# Tuning a helical minibinder against an AbiEii/AbiGii family toxin

The surface this binder covers is mostly loops, with a short strand and neighboring helical residues, and it mixes hydrophobic side chains with charges and exposed backbone. It belongs to a bacterial nucleotidyl transferase of the AbiEii/AbiGii toxin family.

Target sequence: MPELRFGEILRVLTDHEVRFVVIGAIAAIAQGYPLTTQDIDITPARDPDNLERLAAALQELEARLRVPADEQGVEFPIDAQMLGNADMWTLRTPYGDLDVSYVPSGTGGYADLRRDARTETIEGVEVFIASLADIIRSKEAAGRVKDQAQLPALRRTLELLRERERRAQE

Starting binder, 63 residues: MTDAELDAILTAEVVELEQAIYASVKAGDDEVFARVYKAYIAVKAQLRELRRRRRRQRRRRGR

Modelled complex:
């Protein structure tokens, strides 16, 4: 079973100066959520300059489309115009899977998520991660069965984080 | 049309769009690829919303 090496994905994105916020399970785990994951989810800014940087990073990562019928993934044209053509991309790299969502459910996209984003070091890479409150907001809006099942633990995690932060300010 | 019939139609459409994605990439037809991939994402979103609606309806009837 291939080892998940999502730290390399984050390093390549950062080295190419892609503007993005880490969302989803990785962001929640970084804030105390007790889970493991095989996927990285990001919300990049969608302006043309950032899409050029994202395209260059995805080319270096040798990203392929992840579709259920093909375990290896499908080669596709990676360029800024193509990447801006759809609201999300489900990708596979040699280092693990990467999902790109420009406007996650219940959010206003990068600018919205960036406002309350936290700086965290994940696998030796400093990145912005979505706040737990924004992760919860997005999962509530999405309404999938998996999301609904996760909400009680996510809400408890947020409560504990807020309690610790209040005590640290005393 | 029932929600079960719509689910079956959208599910089949997802499969057809996956085949069109493969075909367009193999042909090197970037314009067709862009169109079919966008449709694929949209249809998957429709299917997700339909299944969310059906779960809500089952809960109301089960009460």
């Amino acid at each position: 079973m291939p080892e998940l090496r999502f730290g390399e994905i984050l390093r390549v994105l950062t080295d190419h100066e892609v503007r993005f916020v880490v969302i989803g399970a990785i962001a929640a785990i970084a804030q105390g959520y007790p889970l493991t994951t095989q996927d990285i989810d990001i919300t990049p800014a969608r302006d043309p300059d950032n899409l050029e940087r994202l395209a260059a990073a995805l080319q270096e990562l040798e990203a392929r489309l992840r579709v259920p019928a093909d375990e290896q993934g499908v080669e596709f044209p990676i360029d800024a115009q193509m990447l801006g053509n759809a609201d999300m991309w489900t990708l596979r790299t040699p280092y693990g899977d990467l999902d790109v969502s420009y406007v996650p459910s219940g959010t206003g996209g990068y600018a919205d998520l960036r406002r309350d984003a936290r700086t965290e070091t994940i696998e030796g890479v400093e990145v912005f991660i979505a706040s737990l409150a924004d992760i919860i907001r997005s999962k509530e809006a999405a309404g999938r069965v998996k999301d609904q099942a996760q909400l009680p633990a996510l809400r408890r995690t947020l409560e504990l984080l807020r309690e610790r932060e209040r005590r640290a300010q005393e | 049309m029932t929600d079960a019939e719509l689910d079956a139609i959208l599910t089949a459409e997802v499969v057809e769009l996956e085949q069109a994605i493969y075909a367009s990439v193999k042909a090197g037809d970037d314009e067709v690829f862009a169109r079919v991939y966008k449709a694929y994402i949209a249809v998957k979103a429709q299917l997700r919303e339909l299944r969310r609606r059906r779960r809500r309806q089952r809960r109301r009837r089960g009460r």

Binder helix 1 lies against target V67, D70 and V74. Helix 2 crosses target L65, F76, M82 and W89, then runs toward G143–V145. All structures and effects here are computed, and none has been confirmed by experiment. Each mutant is built from and compared with the incumbent, the best design so far.

## I21W/D30G/A34W

Predicted affinity is far lower with I21W/D30G/A34W. In the incumbent, binder I21 grazes target L65, while D30 and A34 rest on target P77 and M82. The mutant cannot be placed reliably. The tryptophans may crowd the interface, or glycine may loosen helix 2.

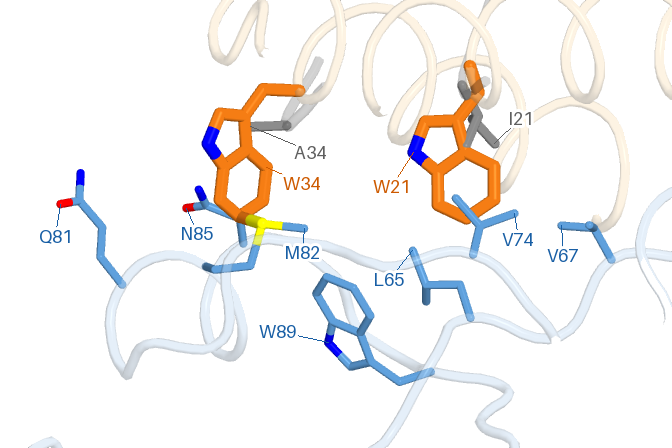
A34W and I21W near target L65, M82 and N85, with old side chains gray, new ones orange and target residues blue. Throughout, dashed lines are the polar contacts of just the one model drawn; only those that persist from model to model count as bonds in the text.

## K38R/R52M

K38R/R52M leaves predicted affinity essentially unchanged. Binder R38 hydrogen-bonds to the target N85 backbone, and position 52 trades target G143 for K146. Binder A34 and Y37 lose their hydrogen bonds, so gains and losses may cancel. The incumbent stays.

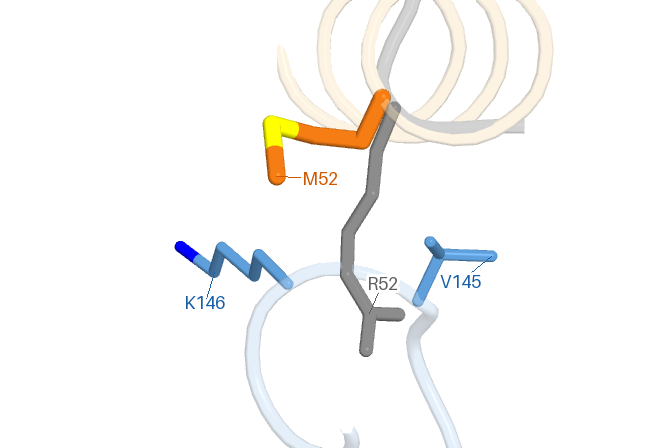
R52M beside target V145 and K146, with the old binder overlaid on the new pose.

## Y22E/R52H

The modelled interaction gets weaker with Y22E/R52H. Binder Y22 lies against target V67, D70 and V74 and bonds to the D70 backbone. Glutamate keeps only the V74 packing and puts negative charge beside D70. That probably outweighs the new bond from binder H52 to the target G143 backbone.

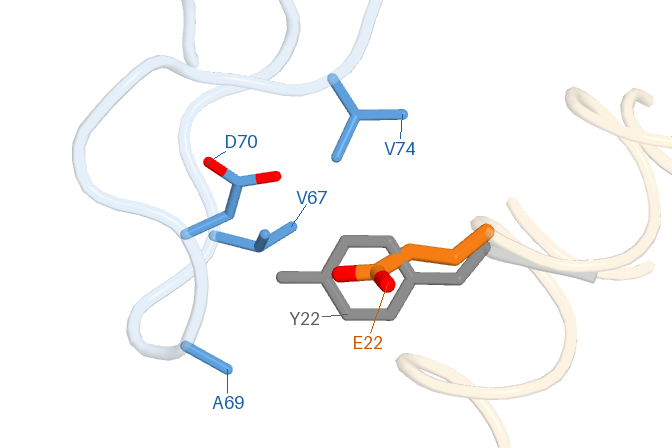
Y22E among target V67, D70 and V74.

## F33M/K38N/R55D

F33M/K38N/R55D is computed to be unfavorable. Methionine keeps most of phenylalanine's hydrophobic partners but misses target P77, and binder position 55 releases target G143 and V145. Binder N38 bonds to the target N85 backbone, while binder A34 and Y37 lose hydrogen bonds. Any of these losses could contribute.

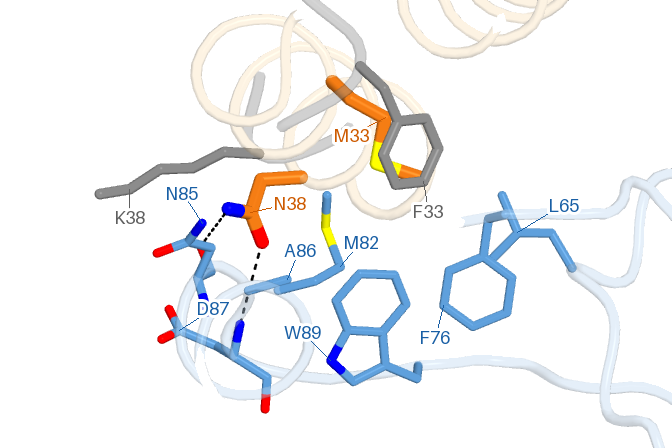
F33M and K38N with target F76, M82, N85 and W89.

## F33R/A34R/I41M

The predicted effect of F33R/A34R/I41M is strongly negative, and no dependable complex emerges. Binder F33 normally nestles among target L65, F76, P77, M82 and W89, with binder A34 and I41 against target M82 and M88. Burying arginines in this greasy patch is a likely cost.

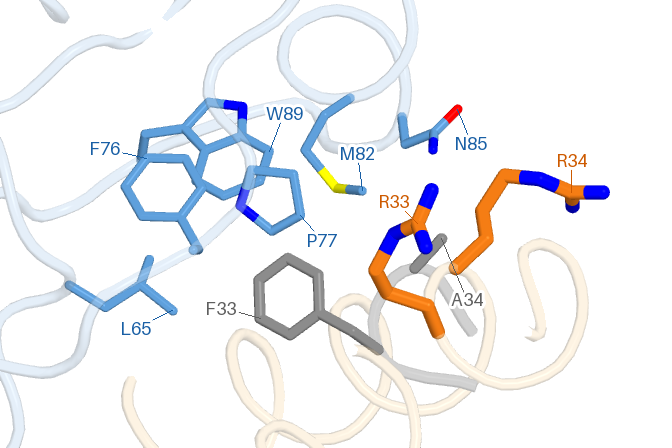
F33R and A34R at target L65, F76, M82 and W89.

## I41F/R52L/R55L

With I41F/R52L/R55L, predicted affinity is lower. Binder F41 adds target T90, and position 52 moves to target V145, but position 55 disengages. The binder shifts, taking its F33 off target F76 and P77, which may cost more than the new packing returns.

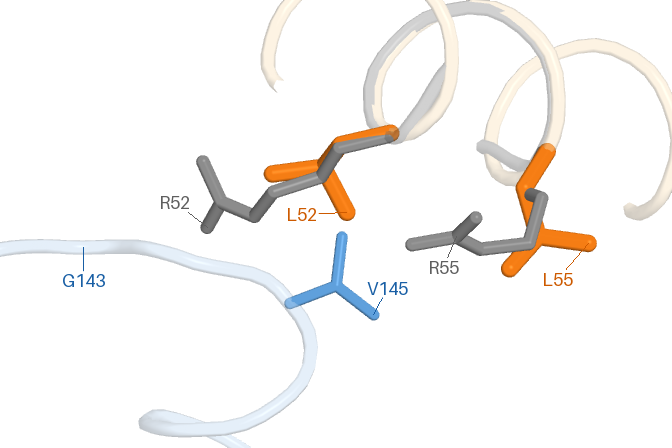
R52L and R55L near target G143 and V145, with the old binder overlaid on the new pose.

## E18V/Y22F/Y37I

E18V/Y22F/Y37I makes the modelled interaction much weaker, leaving the binding mode uncertain. Binder E18 only brushes target P68 and A69, but the tyrosines bond to the target backbone at D70 and M88. Removing their hydroxyls, along with the ring against target L65 and W89, plausibly explains the drop.

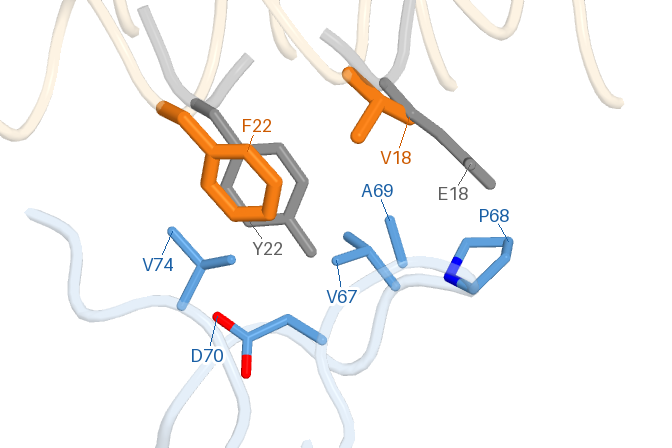
Y22F and E18V along target V67, P68, A69 and D70.

## I21M/Y37K

I21M/Y37K is computed to be highly unfavorable, with no trustworthy placement. Binder I21 is marginal to the interface, so suspicion falls on Y37K. A flexible, charged lysine seems a poor replacement for a ring against target L65, A86 and W89.

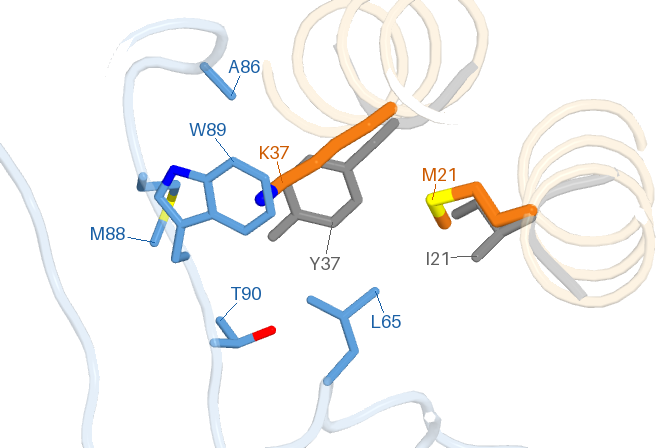
Y37K and I21M overlaid on the earlier pose, near target L65, M88 and W89.

## A34I/Q57E

The predicted effect of A34I/Q57E is negative. Binder I34 adds packing with target N85 and W89 but lacks alanine's backbone bond to N85, and binder D30 moves from target P77 to M82. Position 57 has no lasting contact either way. These contacts do not clearly explain the decline.

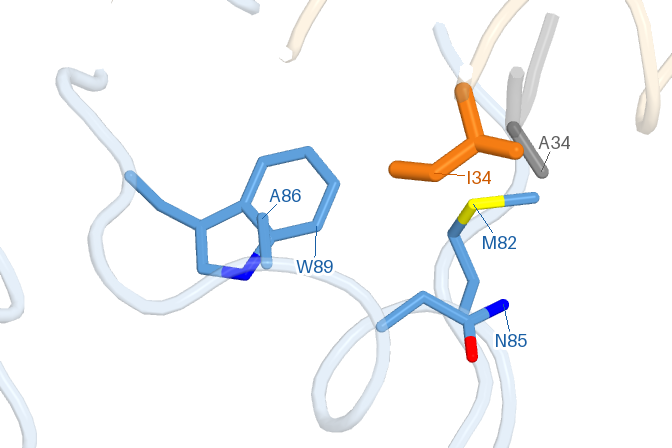
A34I against target M82, N85 and W89.

## D30P/F33E/K38E

Predicted affinity is much lower for D30P/F33E/K38E, whose position on the target is unresolved. F33E would put a carboxylate in the hydrophobic patch around target F76. Proline could also disturb helix 2, and K38E reverses a charge near target N85.

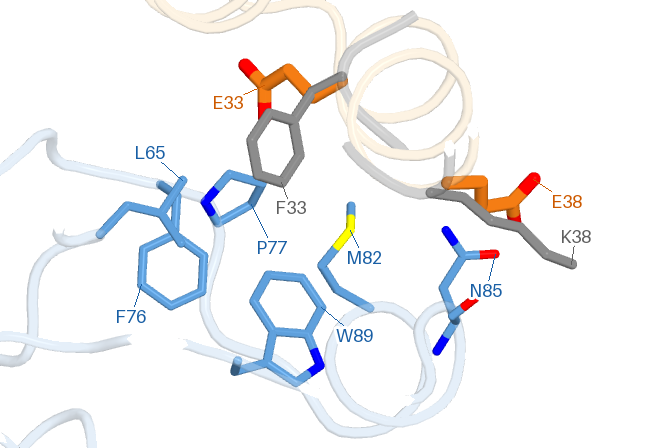
F33E and K38E overlaid on the earlier pose, near target F76, N85 and W89.

## Y22W/V25R/Y37L

Y22W/V25R/Y37L has a large negative predicted effect and yields no reliable structure of the complex. Both hydrogen-bonding tyrosines go, and a charge replaces the valine touching target V74. Each substitution could be damaging.

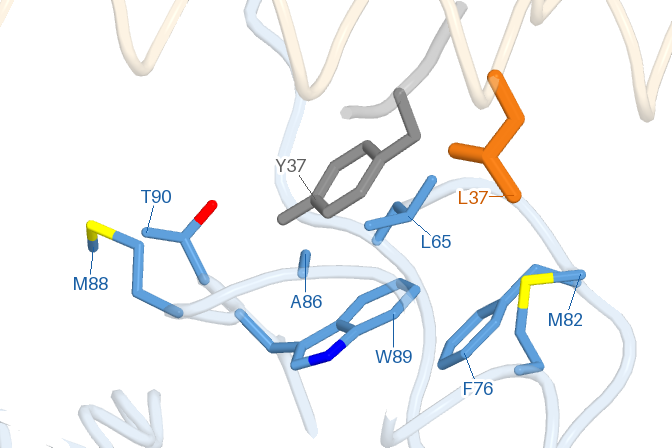
Y37L surrounded by target L65, A86, M88 and W89.

## Y22R/D30N

The modelled interaction gets stronger with Y22R/D30N, which becomes the incumbent. Arginine exchanges tyrosine's packing and backbone bond for a salt bridge with target D70. Binder N30 still meets target P77, and binder E18 gains target V67. Given the earlier glutamate result, charge complementarity is the likeliest reason, though neither substitution is tested alone.

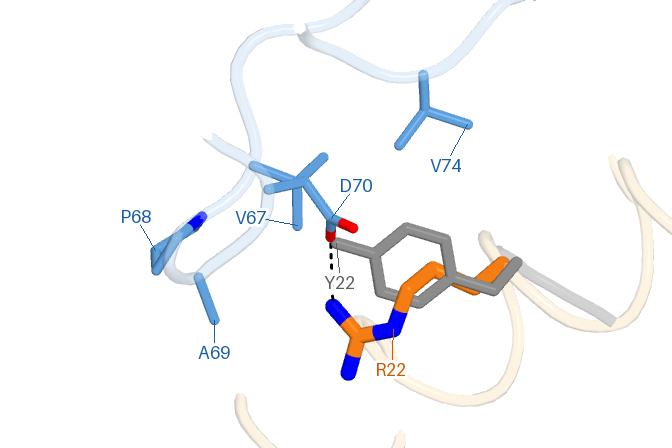
Y22R next to target V67, D70 and V74.

## N30P/Y37E/I41V

N30P/Y37E/I41V is computed to be very unfavorable, and its contacts cannot be assigned. Binder Y37 covers target L65, A86 and W89 and bonds to the M88 and T90 backbones. Glutamate likely does neither job, while proline and valine alter the residues facing target P77 and M88.

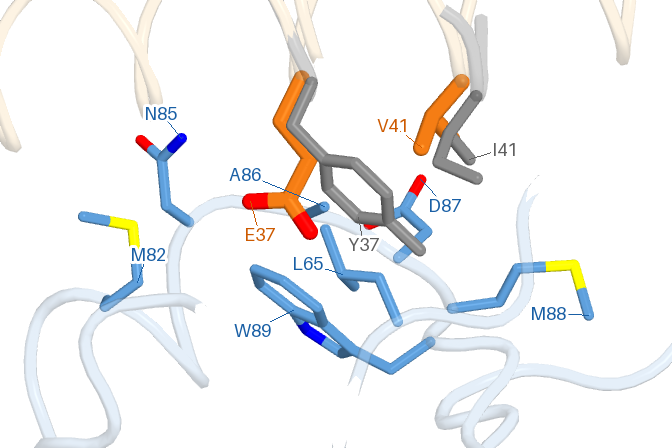
Y37E and I41V overlaid on the earlier pose, near target L65, M88 and W89.

## V25L/V32T/R52A

Predicted affinity is higher with V25L/V32T/R52A, and all three carry forward. The longer leucine keeps target V74 and reaches F76, plausibly extending the hydrophobic interface. Binder position 32 stays clear of the target, and binder A52 merely skims target A142 and G143, suggesting that the arginine is dispensable.

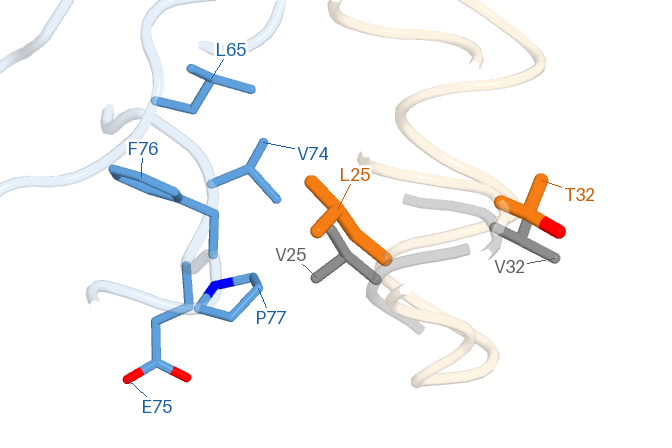
V25L and V32T with target V74, F76 and P77.

## I21L/N30P/Y37E

The modelled interaction gets far weaker with I21L/N30P/Y37E, and no credible arrangement results. I21L is a conservative change at the fringe of target L65 and V67. The recurring N30P/Y37E pair is the likelier cause, again replacing an aromatic anchor with an acid.

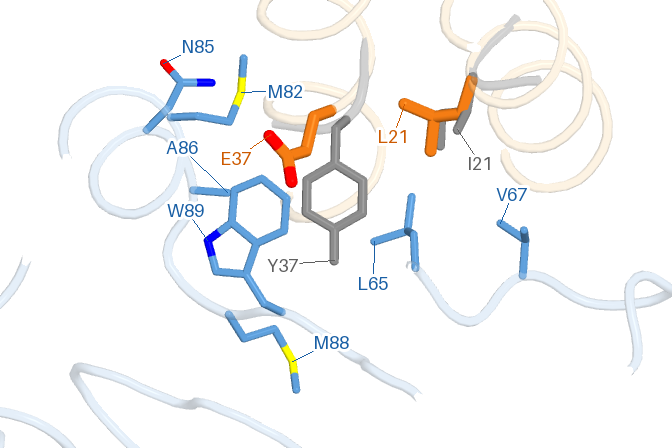
Y37E and I21L overlaid on the earlier pose, near target L65, V67 and W89.

## K38V/A52N/R55W

K38V/A52N/R55W has a negative predicted effect. Valine touches target A86, asparagine only grazes target A142–R144, and tryptophan keeps target V145. The cost may lie in hydrogen bonds lost between binder R55 and target G143, and between binder A34 and target N85.

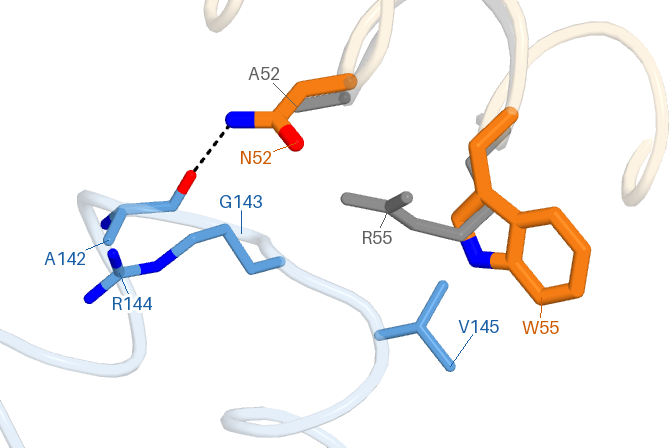
A52N and R55W along target A142–V145.

## R22L/L25W/A52N

For R22L/L25W/A52N, predicted affinity is sharply lower and the binder's placement is uncertain. Leucine cannot keep the salt bridge to target D70, and tryptophan may be too large beside target V74 and F76. The contribution of A52N is unclear.

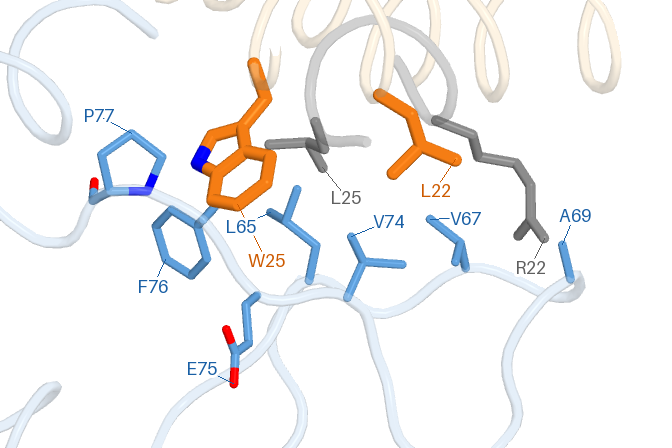
L25W and R22L near target V67, V74 and F76.

## A34I/Y40F/K44Y

A34I/Y40F/K44Y is computed to be favorable and becomes the incumbent. Where binder Y40 hardly reaches target P68, phenylalanine sits against both V67 and P68, and binder Y44 joins it on that proline, replacing an unengaged lysine. Binder I34 meets target M82, N85 and W89. Binder E18 gains a bond to the target A69 backbone, although contacts with target V74 and P77 are lost.

Since A34I is predicted to be unfavorable alongside Q57E, the aromatic rings around the proline are the more likely source of the gain.

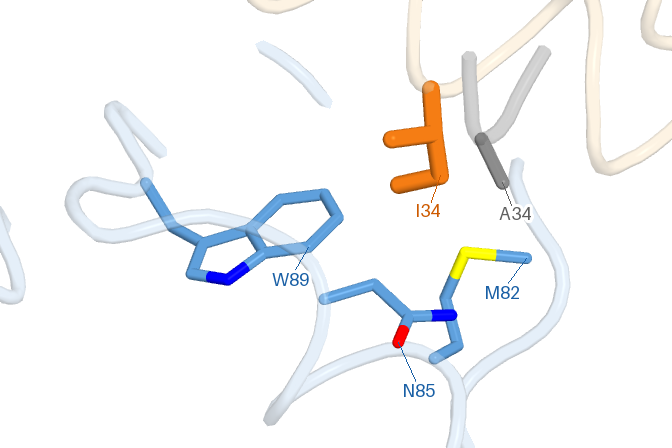
A34I beside target M82, N85 and W89.

## R22N/K38Y/R48E

Predicted affinity is lower with R22N/K38Y/R48E. Asparagine touches target V74 but gives up the D70 salt bridge, and binder position 38 switches its backbone partner from target N85 to D87. R48E removes a positive charge near target R66 and K146 without forming a steady contact, apparently too little compensation.

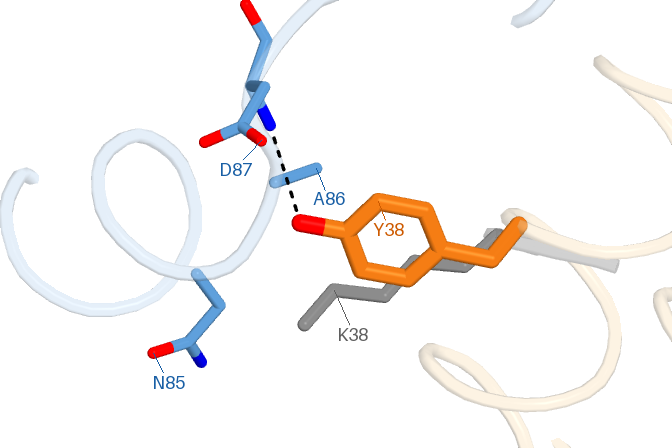
K38Y near target N85, A86 and D87.

## The resulting design

The best design overall carries Y22R/V25L/D30N/V32T/A34I/Y40F/K44Y/R52A. Its interface is confidently modelled, and its predicted affinity is far higher than that of the start.

Final sequence: MTDAELDAILTAEVVELEQAIRASLKAGDNETFIRVYKAFIAVYAQLRELRARRRRQRRRRGR

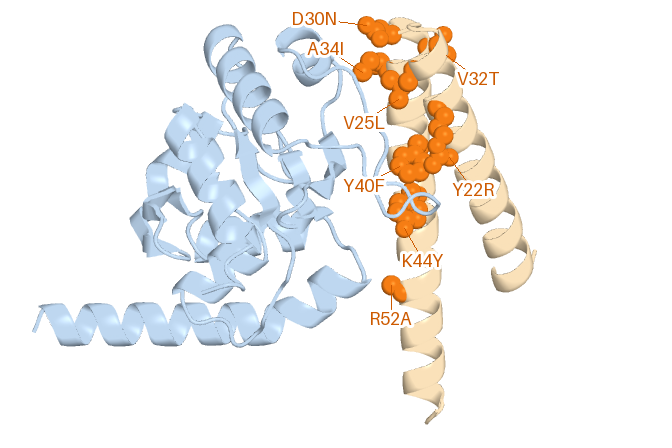
The final complex, with the target pale blue, the binder pale orange and substituted side chains as orange spheres.

## What this target wants

The predictions favor an aromatic center: binder F33 against target L65, F76, M82 and W89, and binder Y37 both packing there and hydrogen-bonding to the target strand at M88–T90. Around it, they favor arginine at binder position 22 opposite target D70, a medium hydrophobic residue at 25 for target F76, and rings at 40 and 44 around target P68. Alanine or isoleucine can fit at 34, and alanine suffices at 52.

They disfavor charge at binder positions 33, 34 and 37, any tested replacement of Y37, an acid facing target D70, tryptophan at 25 or 34, and proline or glycine at 30. Every mutant replacing binder R55 also has lower predicted affinity. Because the substitutions all come in groups, these single-position preferences remain inferences.